# Fitting a minibinder to an L,D-transpeptidase-like protein

How does a small protein grip a surface where greasy side chains sit among lysines and polar loops? That is the problem posed by this site on an L,D-transpeptidase-like protein from Pseudomonadota. A binder has to cover nonpolar patches without stranding the charges and hydrogen-bonding groups beside them.

Target sequence: MAKRIVVSLKDQQLVAYEGTKKAFTFDCMTGDADHPTDKGVFYIIWKSKNHVSKAYGVKMHFALFFTTDGKAIHQYHAPGFHVTRSLKKNASDWFGSHGCVRLQEEDAKRIYKWAQVKTSVTVI

Starting binder: QLKKMSAEDRRFLELLLRALMNPKFPFSSPEEKRKFSQFILAFAQNGGGDFDFDQFDFDDDFQ

Modelled complex:
């Protein structure tokens, strides 16, 4: 069964498929207008369980990298989406996604365990 | 000796190499970058298609 991931920017939802069957449906938060999540067809190129983004000092746990510049599906720490734009300086748990696809912890763990390198990620 | 690869697997190898060579790719450590390099080499030596990716899950830091 071919594994594939579809991220809907409009619905803010990630759906994982095995062939035609939905394996998971998760709410997600994607990039904002300043740092959008690009539409297209991508592939998971690397997995990193306890990744820390040096560019932003942000923990990206359960990261599934799907772009060559390091955008990923990963766990984010609550609380909000886009509040970073209204706050000047943020702790490591603030969430300018910078084009990443952010999931709550349990969902991030599930997709991380399920996904393989080369799994497609389609952003629509 | 390099194994022959399908066109699809060559394109994927190219994506992996672009990520490795991209200074903006946010490897968390030199060790992670080395493991990614080792993964790319293993993928190329296996010829792509039937490669078992499970052995390269970078998740054992805290196991």
């Amino acid at each position: 069964m071919a594994k594939r991931i579809v991220v809907s920017l409009k619905d803010q939802q990630l759906v994982a498929y095995e062939g035609t069957k939905k394996a998971f449906t998760f709410d997600c938060m994607t990039g904002d207008a300043d740092h959008p999540t690009d539409k297209g067809v991508f592939y998971i190129i690397w997995k990193s369980k306890n990744h820390v983004s040096k560019a932003y000092g942000v923990k990206m746990h359960f990261a599934l990298f799907f772009t060559t510049d390091g955008k990923a599906i990963h766990q984010y720490h609550a609380p909000g989406f886009h509040v970073t734009r209204s706050l000047k300086k943020n702790a490591s748990d603030w969430f300018g996604s910078h084009g990443c696809v952010r999931l709550q912890e349990e969902d991030a763990k599930r997709i991380y365990k399920w996904a393989q390198v080369k799994t497609s990620v389609t952003v629509i | 000796q390099l194994k022959k690869m399908s066109a699809e697997d060559r394109r994927f190898l190219e994506l992996l190499l672009r990520a490795l060579m991209n200074p903006k790719f946010p490897f968390s450590s030199p060790e992670e970058k080395r493991k990614f390099s080792q993964f790319i080499l293993a993928f190329a030596q296996n010829g792509g298609g039937d490669f078992d990716f499970d052995q390269f899950d970078f998740d054992d830091d805290f196991q």

The 63-residue binder meets the target with two helices, a connecting loop and a tail rich in aspartate and phenylalanine. All structures and outcomes here are a model's predictions, unverified by experiment.

Each mutant is built on and compared with the reference, the best design so far. Substitutions are always in the binder, and because they come in groups, their individual effects remain inferences.

## The helices and the tail

What happens with Arg18→Val in helix 1 and Phe36→Arg in helix 2?

Result: The pair is expected to hurt. Val18 still touches target Thr68 and Arg36 still lies against target Trp46, but binder Glu32 loses its hydrogen bond and packing with that tryptophan. A charge in place of an aromatic ring may unsettle this patch.

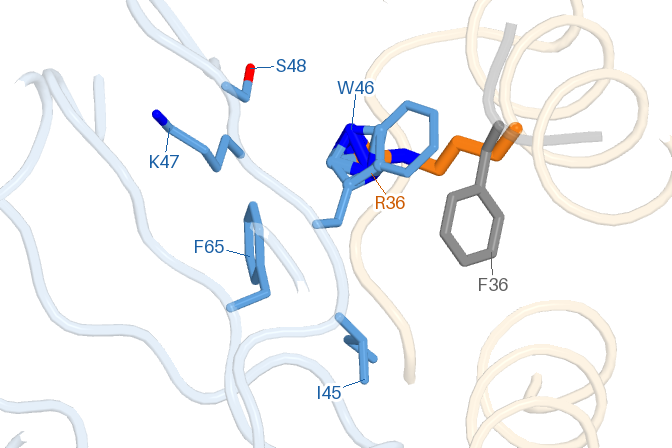
Phe36→Arg near target Ile45, Trp46 and Phe65, with the old side chain gray, the new one orange and target residues blue. In every panel, a dashed line is a polar contact in that particular model; the discussion ignores those that don't recur across predictions.

How do Asp52→Asn and Phe56→Tyr, both in the tail, fare?

Result: This mutant outperforms the reference in silico and replaces it. Position 52 has no lasting target contact before or after, and position 56 only grazes target Trp46. A salt bridge appears between binder Glu8 and target Lys118, but the substituted residues' own contacts do not explain the gain.

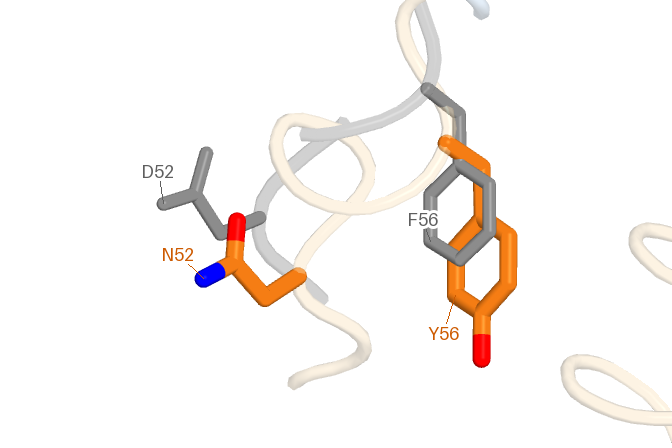
Asp52→Asn and Phe56→Tyr, with no target residue near enough to draw.

## Helix 1, the connecting loop and their partners

What about Phe12→Leu in helix 1, Phe25→Met in the loop and Phe62→Asp in the tail?

Result: The trio is predicted to impair binding severely. Phe12 spans target Tyr43, Ile45, Val117 and Lys118, whereas leucine reaches only Lys118. Phe25 covers target Ile45, Phe65, Thr68 and Gly70, whereas methionine keeps only Phe65. Asp62 gives up the packing on target Asn50 and His51. Lost nonpolar coverage is the likely cost.

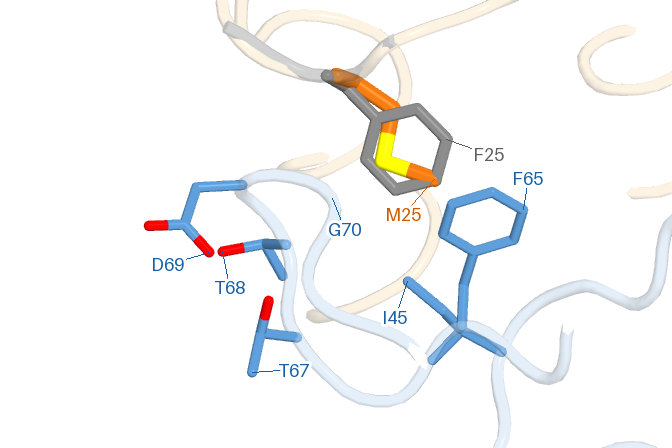
Phe25→Met beside target Ile45, Phe65 and Thr68.

How does the loop respond to Asn22→Gln and Phe25→Trp, with Asp60→Leu in the tail?

Result: This is expected to be a much weaker binder. Gln22 loses asparagine's hydrogen bond to the backbone of target Thr68. Trp25 gains target Trp46 and Asp69 but leaves Thr68, so the larger ring may shift the loop. Position 60 loses only a glancing contact with target Asn50.

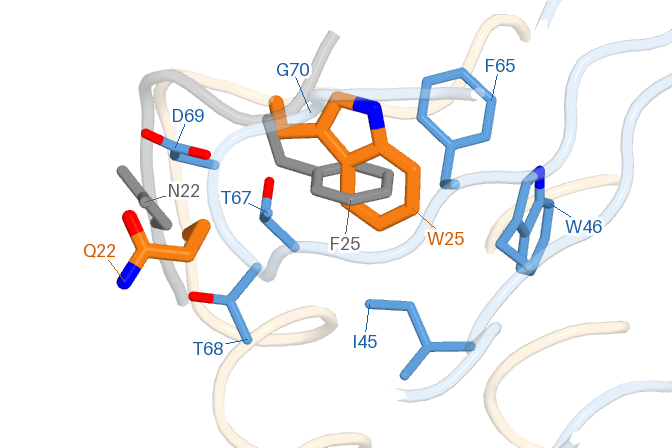
Phe25→Trp and Asn22→Gln near target Trp46, Phe65 and Thr68.

What follows from Pro26→Phe in the loop and Pro30→Glu in helix 2?

Result: The change is predicted to stabilize the complex, and both substitutions enter the reference. Position 26 keeps its backbone hydrogen bond to target His51 but moves its packing from target Phe65 and Gly70 to target Tyr56. Glu30 loses proline's faint touch on target Lys54. Binder Lys24 now meets target Asp69, and binder Asp59 forms a salt bridge with target Lys49. Removing a rigid proline may let the loop settle differently.

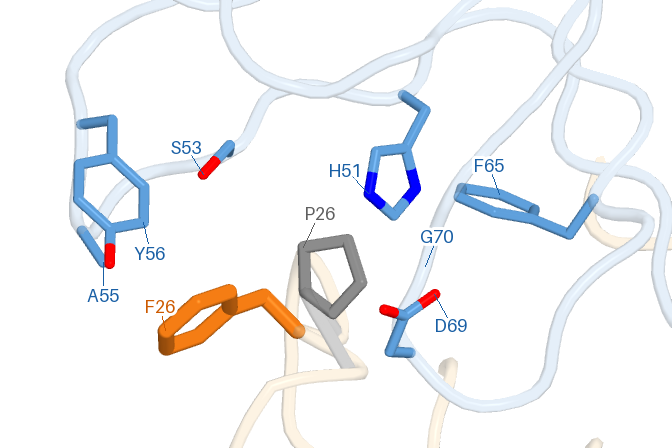
Pro26→Phe among target His51, Ala55, Tyr56 and Phe65.

What do Phe12→Asn and Leu16→Asn do to helix 1?

Result: The mutant underperforms badly in silico, and the model cannot place it reliably. In the reference, both residues cover target Ile45, with Phe12 also reaching its neighbors. Small polar amides probably make poor partners for this greasy strand surface.

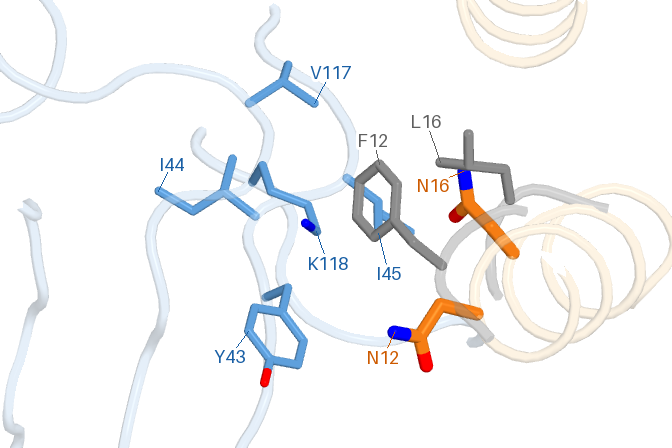
Phe12→Asn and Leu16→Asn overlaid on the reference pose, near target Tyr43, Ile45 and Val117.

And Ala19→Ile in helix 1 with Phe58→Tyr in the tail?

Result: These are expected to hurt greatly, and the binder's position becomes uncertain. In the reference, Ala19 sits against target Thr68, while Phe58 packs on target Trp46 and Ser48 and forms backbone hydrogen bonds with target Lys47 and Lys49. Either enlargement could crowd the interface.

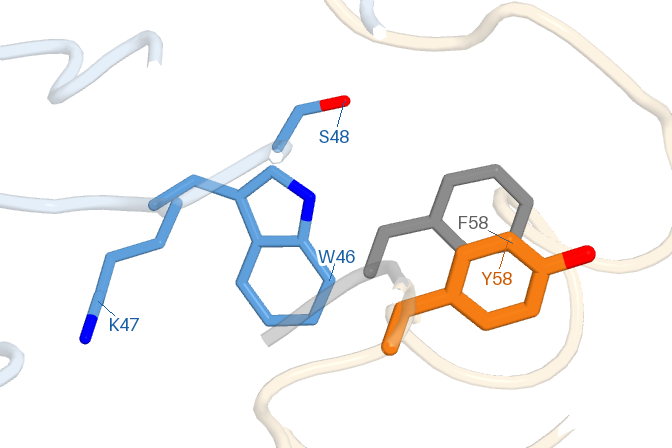
Phe58→Tyr beside target Trp46, Lys47 and Ser48.

## Around target Trp46 and Thr68

How does helix 2 take Glu30→Pro, Lys35→Arg and Phe39→Met?

Result: The combination is predicted to improve binding and becomes the reference. The restored Pro30 has no stable target contact. Arg35 and Met39 keep their predecessors' contacts with target Trp46, and Met39 also keeps target Val117. Arginine's flat guanidinium and methionine's flexibility may suit the tryptophan ring.

In the loop, binder Phe25 gains target Trp46, and binder Ser28 now hydrogen-bonds to target His51 and the backbone of target Val52. Binder Phe26 loses its hydrogen bond, and Asp59 its salt bridge.

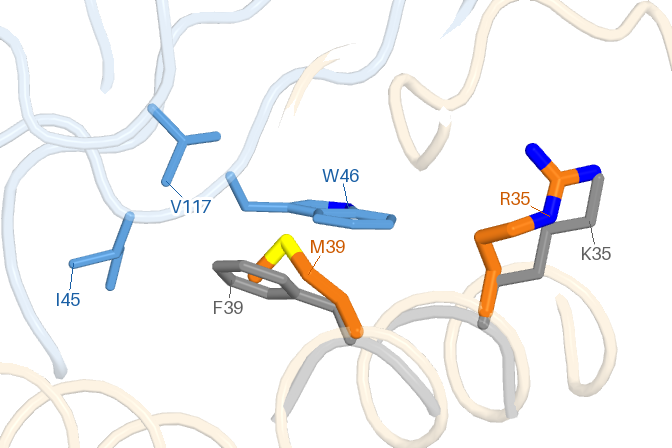
Phe39→Met and Lys35→Arg near target Ile45, Trp46 and Val117.

What if the loop carries Asn22→Gln and Phe25→Met together?

Result: A weaker binder is expected. Gln22 keeps the backbone hydrogen bond to target Thr68 this time, but Met25 retreats to target Asp69 and Gly70. Binder Phe26 takes over target Ile45, Phe65 and Thr68, which may partly compensate for the missing ring.

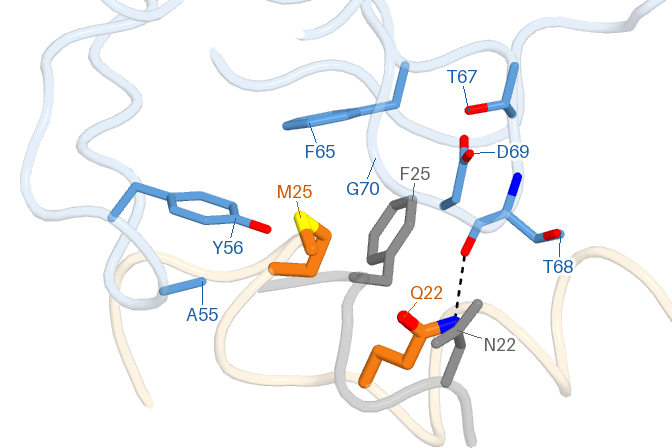
Phe25→Met and Asn22→Gln near target Phe65, Thr68 and Asp69.

## The tail along the target's strand

What comes of Tyr56→Phe, Phe58→Tyr and Asp60→Gly?

Result: This mutant underperforms the reference in silico. Positions 56 and 60 remain marginal contacts. Tyr58 keeps target Trp46 and Lys49 and gains a backbone hydrogen bond to target Tyr112, but loses target Ser48 and the backbone bond to target Lys47. The added hydroxyl may nudge the tail out of alignment.

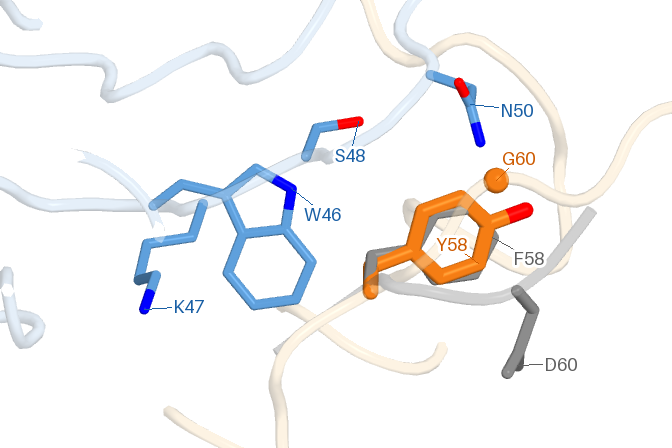
Phe58→Tyr and Asp60→Gly along target Trp46, Lys47, Ser48 and Asn50.

How about Arg18→Ile in helix 1 with Asp60→Tyr in the tail?

Result: The pair is predicted to destabilize the complex. Ile18 retains target Thr68, and Tyr60 packs on target Asn50, which aspartate only brushes. However, hydrogen bonds disappear from binder Glu32 to target His51, Asp54 to target Gln116 and Phe58 to target Lys47. The extra packing apparently does not repay them.

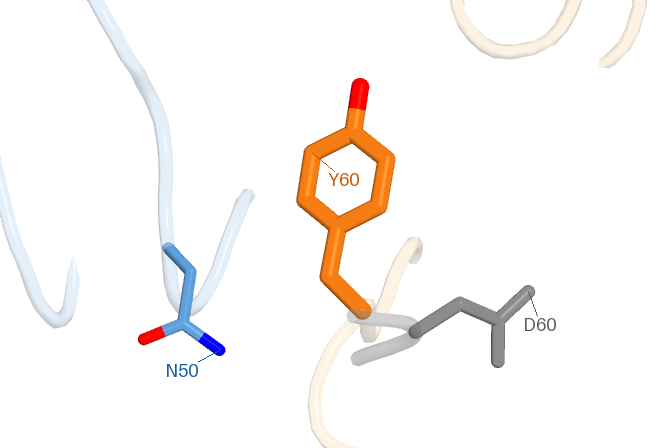
Asp60→Tyr next to target Asn50.

## Polar partners and their neighbors

What is the effect of Glu32→His in helix 2 and Phe53→Met in the tail?

Result: Binding is predicted to be severely impaired, with no trustworthy pose. The reference's Glu32 hydrogen-bonds to target Trp46, Ser48 and His51, a network histidine is unlikely to reproduce. Methionine also removes the ring that rests on target Val117 and Lys118.

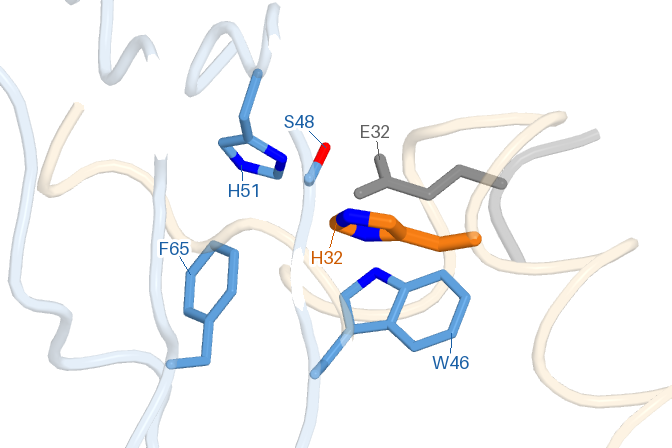
Glu32→His overlaid on the reference pose, near target Trp46, Ser48 and His51.

Where do Ala19→Lys in helix 1 and Asp57→Arg in the tail lead?

Result: They are expected to hurt considerably. Arg57 replaces a salt bridge to target Lys47 with a nearby like charge, although binder Asp54 picks up that bridge. Lys19 extends beyond target Thr68 to Ile45 and Trp46, while binder Phe25 loses Trp46 and Thr68. Repulsion and crowding are both plausible.

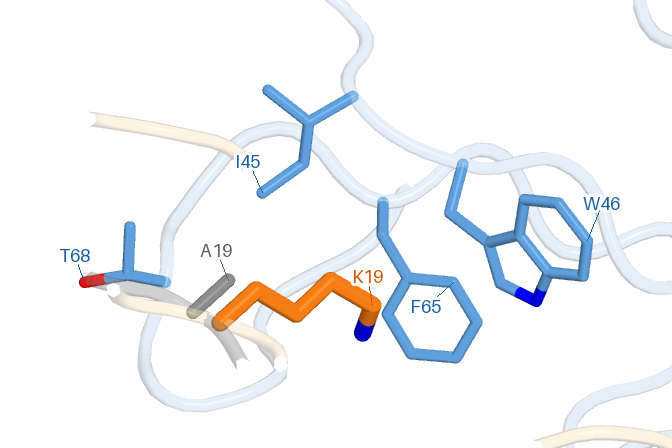
Ala19→Lys among target Ile45, Trp46, Phe65 and Thr68.

What happens with Leu15→Ile in helix 1 and Ser28→Ala in the loop?

Result: The mutant underperforms by a wide margin in silico, and its placement is unreliable. Leu15 only skims target Tyr43 and Thr68 in the reference, but Ser28 hydrogen-bonds to target His51 and Val52. Losing that hydroxyl may matter, as may isoleucine's poorer fit in a helix.

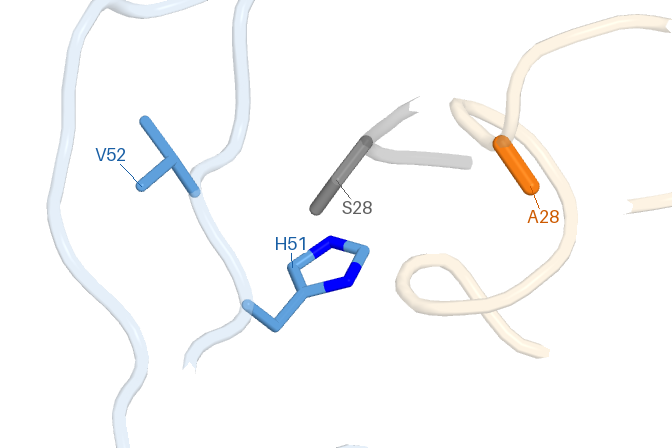
Ser28→Ala overlaid on the reference pose, beside target His51 and Val52.

What about Ser28→Arg in the loop with Phe58→His in the tail?

Result: This is expected to be a far weaker binder. Arg28 leans on target His51 without serine's hydrogen bonds. His58 holds no lasting target contact, losing both the packing and the backbone pairing of phenylalanine. A smaller, more polar ring seems unable to hold the tail there.

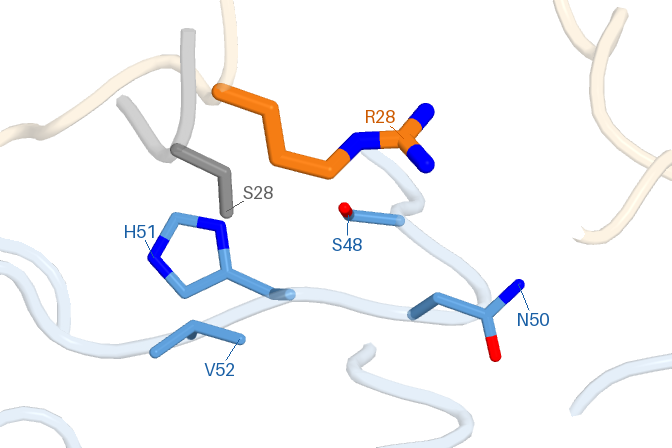
Ser28→Arg near target Asn50, His51 and Val52.

How do Asp9→Asn in helix 1, Phe26→Leu in the loop and Glu32→Phe in helix 2 fare?

Result: They are predicted to destabilize the complex greatly, leaving its geometry in doubt. Asn9 lacks the charge for aspartate's salt bridge to target Lys118, and Phe32 cannot make glutamate's side-chain hydrogen bonds. Leu26 shrinks the residue touching target Ala55. Any of these could contribute.

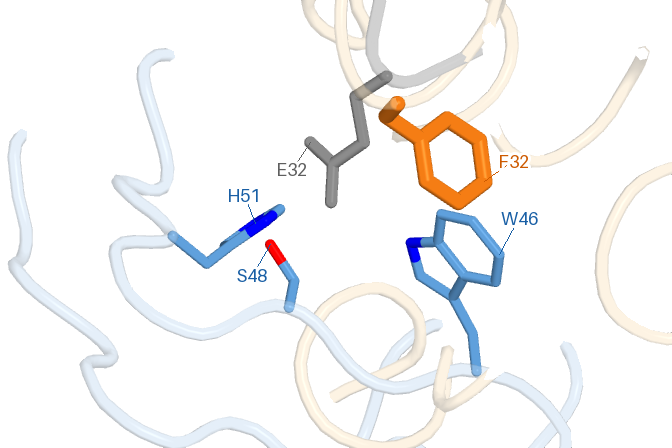
Glu32→Phe overlaid on the reference pose, near target Trp46, Ser48 and His51.

What of Phe12→Met in helix 1, with Phe53→Tyr and Asp61→Gly in the tail?

Result: The set is predicted to impair binding sharply. Met12 keeps target Ile45 and Lys118 but misses Tyr43 and Val117, suggesting again that this patch needs a broad ring. Tyr53 preserves the contacts with target Val117 and Lys118, while Gly61 loses a hydrogen bond to target Asn50.

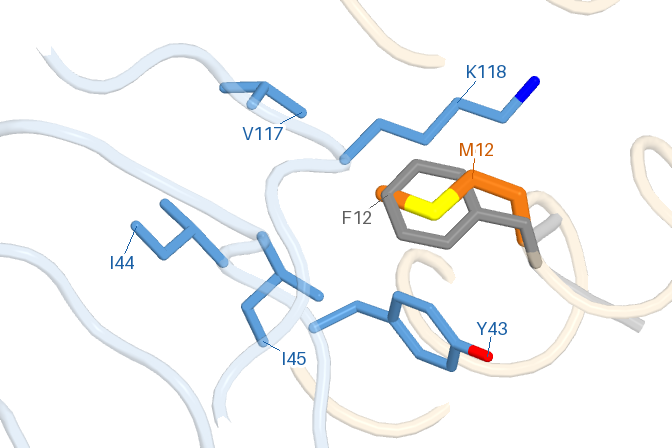
Phe12→Met against target Tyr43, Ile45, Val117 and Lys118.

## What the target wants

The best design carries Pro26→Phe, Lys35→Arg, Phe39→Met, Asp52→Asn and Phe56→Tyr, with position 30 back to proline. It is expected to be a much stronger binder than the start, and its interface is modelled with confidence.

Final binder: QLKKMSAEDRRFLELLLRALMNPKFFFSSPEEKRRFSQMILAFAQNGGGDFNFDQYDFDDDFQ

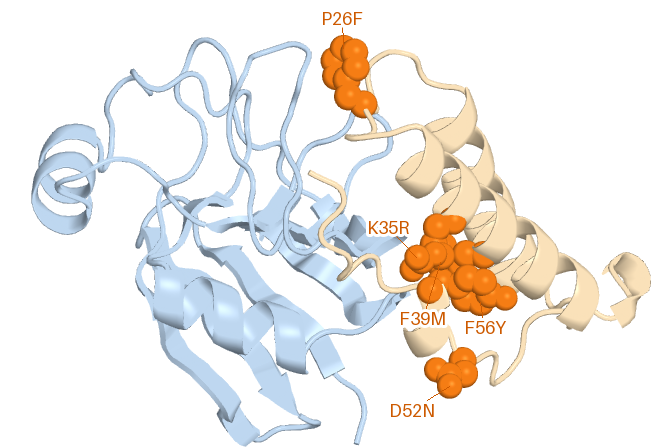
The final complex, with the target pale blue, the binder pale orange and side chains that differ from the start as orange spheres.

The predictions favor phenylalanine at three binder positions: 12, across target Tyr43, Ile45, Val117 and Lys118; 25, over target Ile45, Trp46, Phe65 and Thr68; and 58, on target Trp46 with its backbone paired to Lys47 and Lys49. Binder Leu16 and Phe53 extend the nonpolar cover, while Arg35, Phe36 and Met39 surround the tryptophan.

They also favor well-placed polar groups: binder Glu32 for target Trp46, Ser48 and His51, a small hydroxyl at 28 for target His51 and Val52, and Asn22 for the backbone of target Thr68. Acids at binder positions 9 and 57 complement target Lys118 and Lys47.

With the caveat that no substitution is tested alone, the predictions argue against replacing those three phenylalanines, even with other aromatics, adding bulk at binder position 19, putting a positive charge opposite target Lys47, or trading hydrogen bonds for extra packing.